A minibinder for an archaeal Nmd3 domain protein

We start with a minibinder of three helices and 63 residues. It lays its second helix along the strands of its target, an Nmd3 N-terminal domain-containing protein from Archaeoglobales. Every structure here is modelled, and every verdict on binding is a prediction, not a measurement.

Here is the target: MEVKHPAILQLRNLPLTNLQRVLERKGFEFEIEKAKKGYDVYFSDVNDARKFISDLKRNYRFKIKMSTKYAGLRKGRVRVLFVYSLRGEEIGEE

And here is the starting binder: SDEFIEKIMEEAEENGNEELLQKAADAATEEIQKYMDEIDFDNVDELFMKLFKKFLKEFVKQQ

The two are predicted to dock like this:
Amino acid sequence: MEVKHPAILQLRNLPLTNLQRVLERKGFEFEIEKAKKGYDVYFSDVNDARKFISDLKRNYRFKIKMSTKYAGLRKGRVRVLFVYSLRGEEIGEE
Amino acid sequence: SDEFIEKIMEEAEENGNEELLQKAADAATEEIQKYMDEIDFDNVDELFMKLFKKFLKEFVKQQ
Repeated sequence: MEVKHPAILQLRNLPLTNLQRVLERKGFEFEIEKAKKGYDVYFSDVNDARKFISDLKRNYRFKIKMSTKYAGLRKGRVRVLFVYSLRGEEIGEE
Repeated sequence: SDEFIEKIMEEAEENGNEELLQKAADAATEEIQKYMDEIDFDNVDELFMKLFKKFLKEFVKQQ
């Protein structure tokens, strides 16, 4: 298995509480890691990460930046790690 | 499916020349980023793959 977590959500400058319980209640398969200025959420399913982003948009304002990392070729398909960086909007955060 | 693109990907991986594949992935990502607010997240994988193949084909022609 080349990519165990095909999607990573980097959460920065977002006043999230009870992140673990929120993710568990949604039924997502995930791991959370503390980062220098927030949290990184590792999802086992890219669609789950995208659903969570959509949920967050309903309650928070943030910029989204997507990046990808080539993770190999398997059976004629490109395997890609998607990284979504979510940054809450504050003065001077650009 | 594009047999030409698949052959290019196999040759690049066999030769350890994954830089071209990464370059194409970066270009596809940059294109999607321009329309992030308008894009339907449900089909991002399909769009990414379409753009990746397009840019890979372009970069191969430049070699």

In the middle of the interface, the binder's Q22 and Q33 hydrogen-bond to the target's backbone, T29 bonds to target T68, and I32 and M36 cover target M66. At one end, the first helix meets target L73, and the start of the second meets target Y70. The third helix brings F48, M49 and F52 to the patch around target V78 and V80, while the binder's F41, V44 and D45 gather at target R50. Each round makes replacements in the best design so far, which we call the template.

We begin with A25M, which yields a far tighter predicted binder. The alanine, on the second helix, only grazes target T68, whereas methionine reaches target Y70 and V80. Its long, nonpolar side chain probably fills space that alanine leaves empty. This design becomes the template.

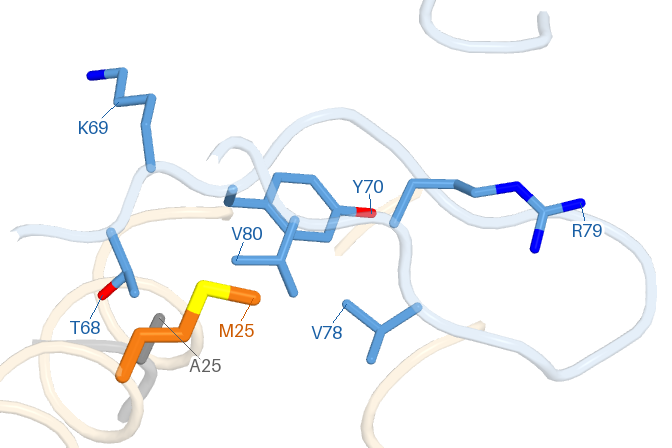
A25M beside target T68, Y70 and V80, with the old side chain gray, the new one orange and target residues blue. In every panel, a dashed line is a polar contact in that particular model; the text counts only contacts that most of the models share.

Against that template, F41K is predicted to leave a poorer binder. The phenylalanine, on the third helix, rests against target R50, I53 and Y84. Lysine keeps none of these contacts, and binder Q33 loses its bond to the backbone of target I64. A positive charge presumably suits neither the nonpolar surface nor the nearby arginine.

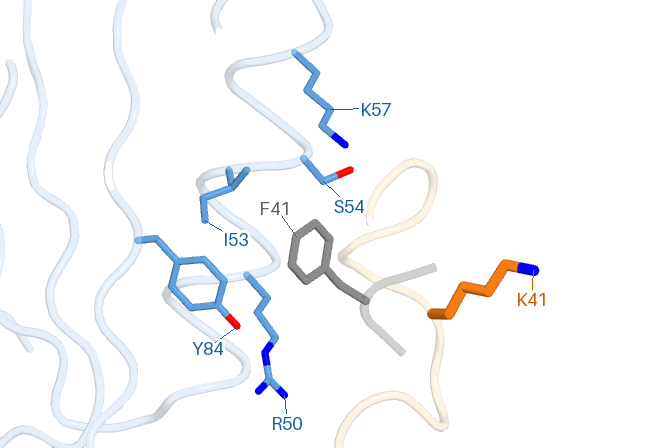
F41K with target R50, I53 and Y84.

Next the binder is changed by D26N/T29W/D45M, and what follows is a large predicted impairment. In the template, D26 brushes target T68, T29 hydrogen-bonds to it, and D45 forms a salt bridge with target R50. The variant cannot be placed reliably on the target, so we cannot read its contacts or blame any one replacement.

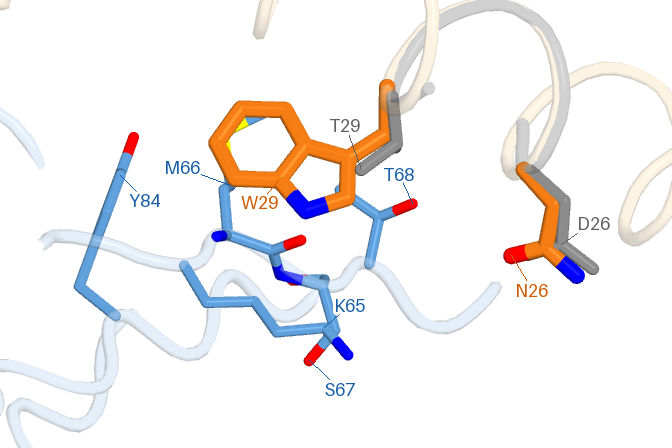
T29W and D26N, laid onto the template's pose, near target M66, S67 and T68.

E10R seems to leave predicted affinity intact. Glutamate and arginine both just skim target L73 from the first helix, so reversing the charge appears to matter little here. We keep the template.

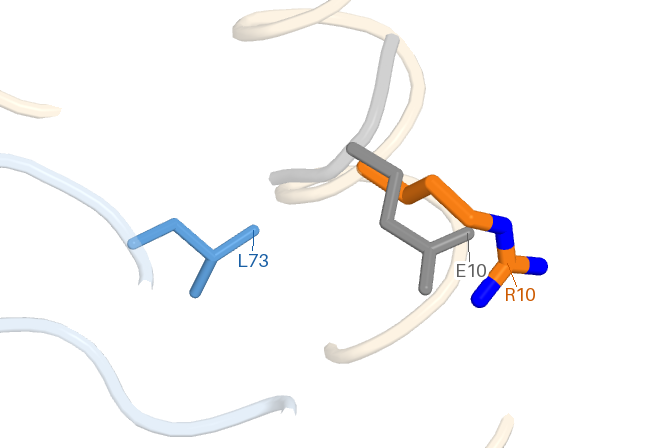
E10R beside target L73.

It would seem that E10Y/M25W/F52I leaves computed affinity far lower. Y10 hardly reaches target G76, and I52 gives up the phenylalanine's contact with target V78. W25 gains a hydrogen bond to target T68 but loses target Y70, as do binder E18 and L21. Tryptophan may be bulky enough to shift the helix, and new contacts farther along evidently do not compensate, but this round cannot separate the three replacements.

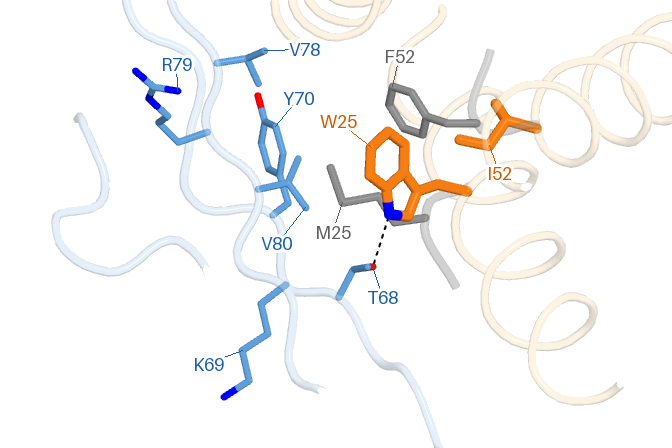
M25W and F52I with target T68, Y70, V78 and V80.

E10N yields a binder predicted to match the template, and we leave it behind. Neutral asparagine has the same glancing contact with target L73 as glutamate, again suggesting a peripheral position.

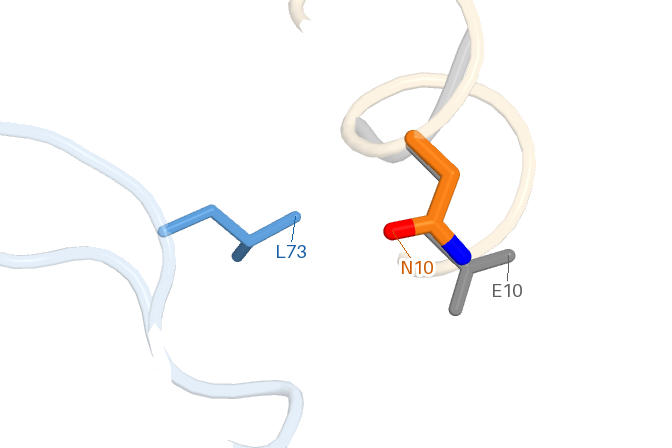
E10N next to target L73.

F48S is predicted to make a much poorer binder. From the third helix, the phenylalanine ring spans target T68, V80 and F82, while serine scarcely reaches even F82. Binder M9 picks up target V78, but that apparently cannot make up for losing a large hydrophobic anchor.

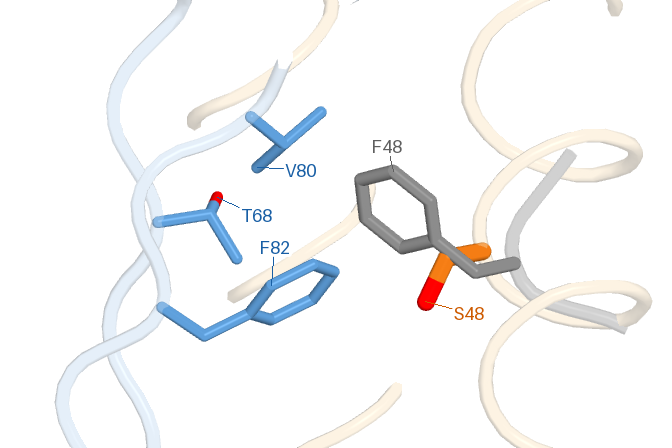
F48S facing target T68, V80 and F82.

Now we make T29I, and modelled binding is badly impaired. Isoleucine still touches target M66 and T68, but it has no hydroxyl for threonine's hydrogen bond to T68. Binder I32 also comes off target M66, and Q33 off target K65. Both the hydroxyl and the small size of threonine may matter.

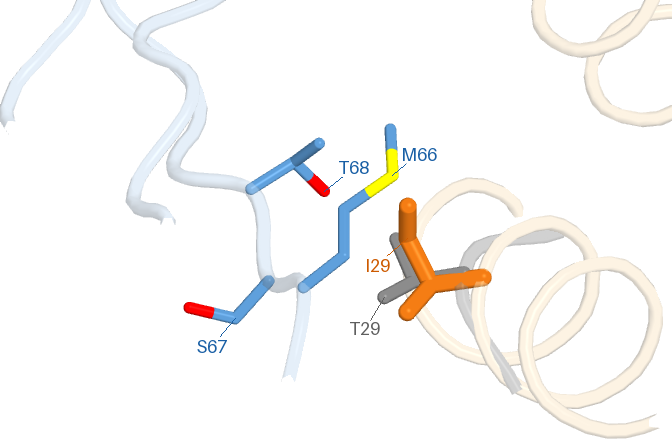
T29I against target M66, S67 and T68.

M49A seems to diminish predicted affinity. This third-helix methionine lies against target V78, and alanine is too short to hold the contact. Binder M25 now reaches that valine, but is apparently no full substitute.

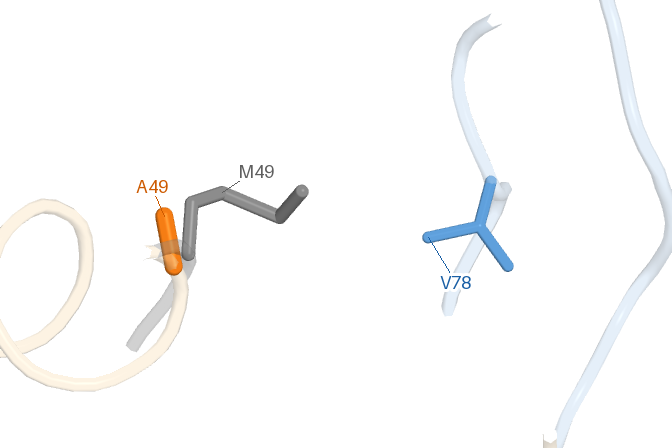
M49A beside target V78.

With F41M, it would seem that expected affinity is higher. Methionine keeps the ring's partners, target R50, I53 and Y84, and the backbone of binder I39 gains a hydrogen bond to target K57. Unlike lysine, it is flexible without being charged, which may let the neighbouring loop settle closer. F41M joins A25M in the template.

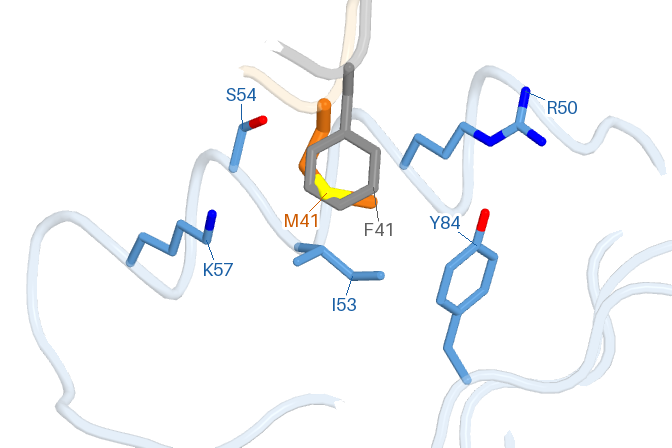
F41M with target R50, I53, K57 and Y84.

T29M, applied to this new template, yields a far looser predicted binder. Methionine contacts target M66 and T68, but the hydrogen bond to T68 disappears, and binder Q33 slips off target K65. A branched and an unbranched nonpolar residue now tell the same story, which strengthens the case for a small hydrogen-bonding side chain.

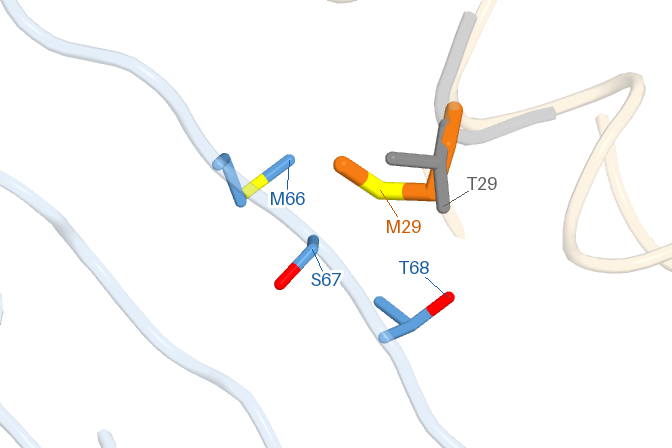
T29M against target M66, S67 and T68.

Against the template, I39K is predicted to bind less well. This residue, in the loop before the third helix, bonds to target K57 through its backbone either way, and binder M36 adds another such bond. The contacts do not explain the loss, though repulsion between the lysines is possible.

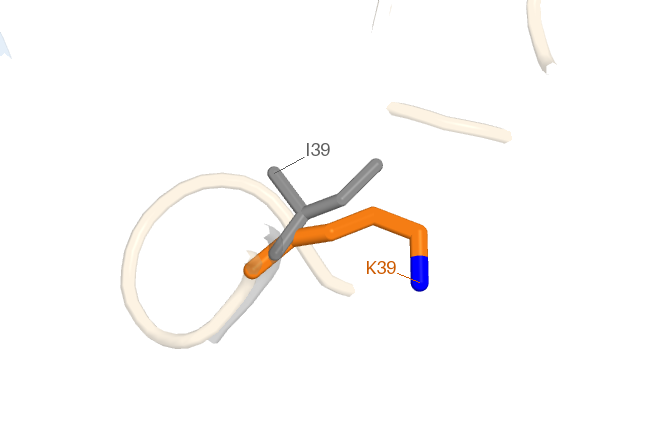
I39K, with no target residue near enough to draw.

The next replacement is D45Y, and what follows is weaker computed binding. Tyrosine trades the aspartate's salt bridge with target R50 for contact with target F82. Although the backbone of binder M41 now bonds to that arginine, the charge pair seems to be worth more.

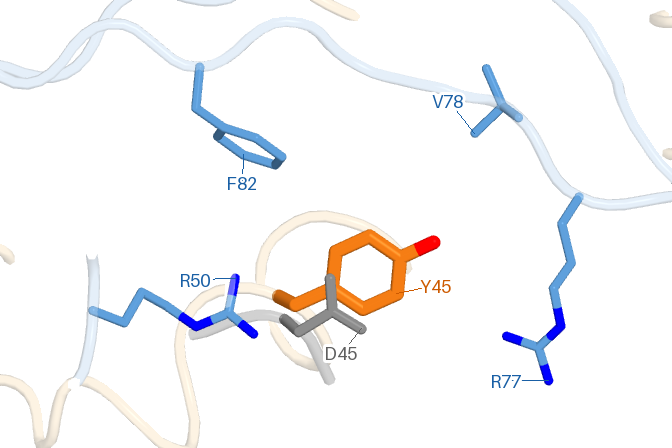
D45Y with target R50 and F82.

D37E seems to leave modelled affinity about unchanged. In the binder's loop, aspartate pairs with target K63 and bonds to the backbone of target I64. With glutamate, the backbones of binder residues 36 and 37 bond to target K57 instead. The exchange looks roughly even, and D37 stays.

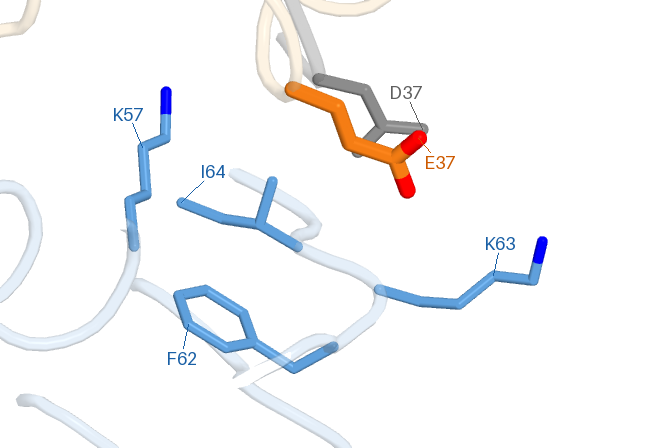
D37E near target K57, K63 and I64.

It would seem that F4Y/N43K/V44I leaves predicted affinity higher. Position 4, on the first helix, and position 43, on the third, make no lasting contact with the target before or after. Isoleucine 44 leans on target R50 just as valine does. Its extra carbon might improve the fit, but the contacts do not explain the gain, and no single replacement can claim it. All three enter the template.

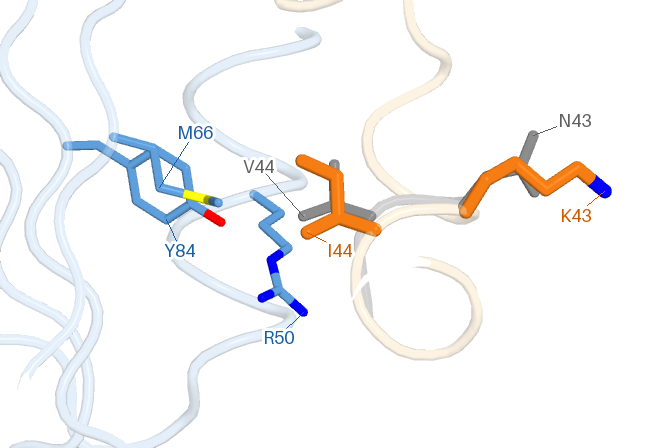
V44I and N43K with target R50, M66 and Y84.

Q33W yields a binder expected to hold far more loosely. From the second helix, glutamine hydrogen-bonds to the backbone of target I64 and M66. Tryptophan loses both bonds and retains only the contact with target K65. An amide can both donate and accept hydrogen bonds, which probably suits this exposed strand in a way an indole ring cannot.

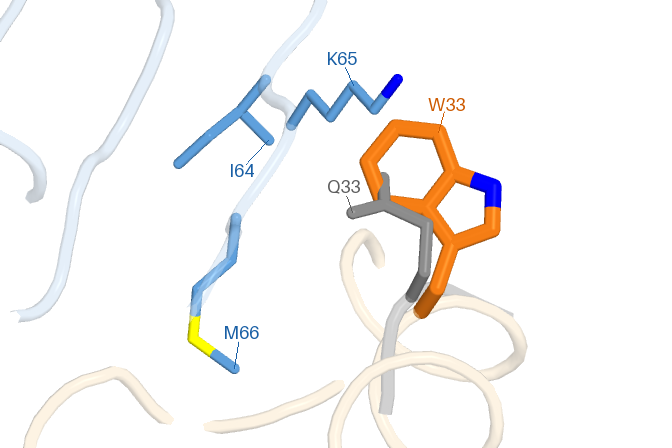
Q33W along target I64, K65 and M66.

M36L/M41I/D45Y is predicted to leave a poorer binder. L36 adds target K65 to its contacts, I41 exchanges target Y84 for S54, and Y45 touches target R50 and F82 without a salt bridge. Elsewhere, despite some gains, binder Q33 loses part of its hold on the strand, and I44 leaves target R50. D45Y is unfavourable alone in an earlier template, so it probably contributes, but the other two remain unresolved.

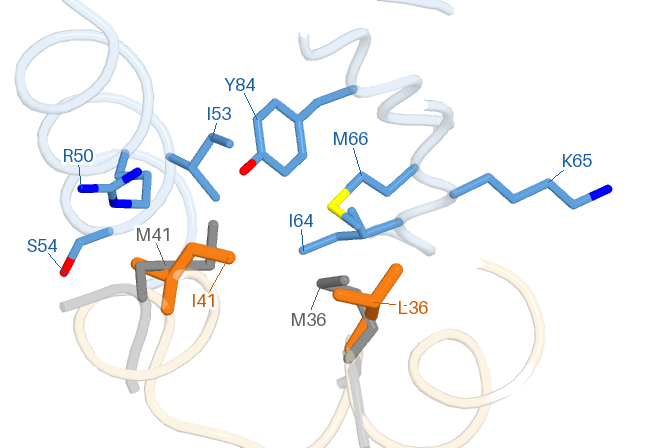
M41I and M36L with target R50, S54, K65 and Y84.

We then make E18F, with no net effect on predicted binding. Early in the second helix, both side chains lie against target Y70, and binder M9 gains contact with target V78. An aromatic partner for the tyrosine seems to offer no advantage from here, so we retain glutamate.

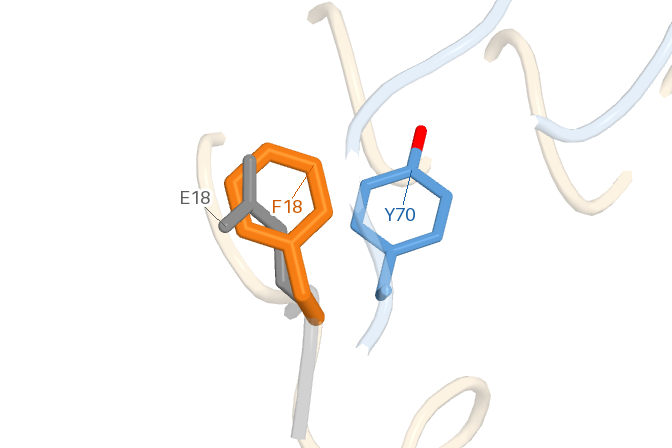
E18F beside target Y70.

E6L seems to leave computed affinity where it is. On the first helix, leucine settles against the target's loop at G76, which glutamate only brushes, and binder E13 gains contact with target Y70. These additions at the rim apparently count for little, and the template stands.

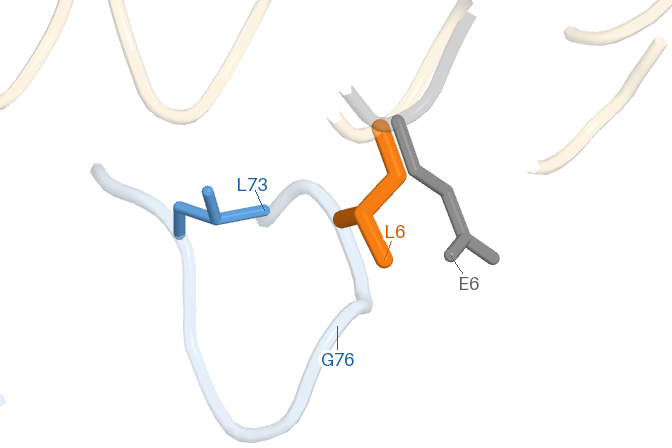
E6L near target L73 and G76.

The best design overall therefore carries F4Y/A25M/F41M/N43K/V44I. Its interface is modelled with confidence, and it is predicted to bind far better than the starting design.

Here is its sequence: SDEYIEKIMEEAEENGNEELLQKAMDAATEEIQKYMDEIDMDKIDELFMKLFKKFLKEFVKQQ

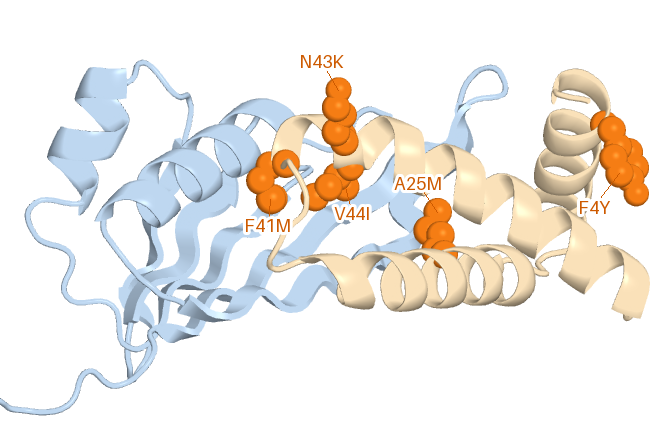
The final complex, with the target pale blue, the binder pale orange and side chains that differ from the start as orange spheres.

So what does this target want? Along its strands, the predictions favour precise polar partners: threonine at binder position 29 for target T68, and glutamine at 33 for the backbone of target I64 and M66. They also favour aspartate at 45 to pair with target R50.

Around those bonds, they favour well-fitted nonpolar side chains. Methionine at 25 covers target Y70, V78 and V80, and methionine at 41 covers target R50, I53 and Y84. Phenylalanine at 48 spans target T68, V80 and F82, while methionine at 49 holds target V78. The binder's Y4, K43 and I44 are supported only as a group.

The predictions argue against trading those polar contacts for bulk, shrinking the side chains at binder positions 48 and 49, or putting lysine at 39 or 41, and they cast some doubt on tryptophan at 25. Binder positions 6, 10, 18 and 37 tolerate the single replacements tried, with no clear predicted gain.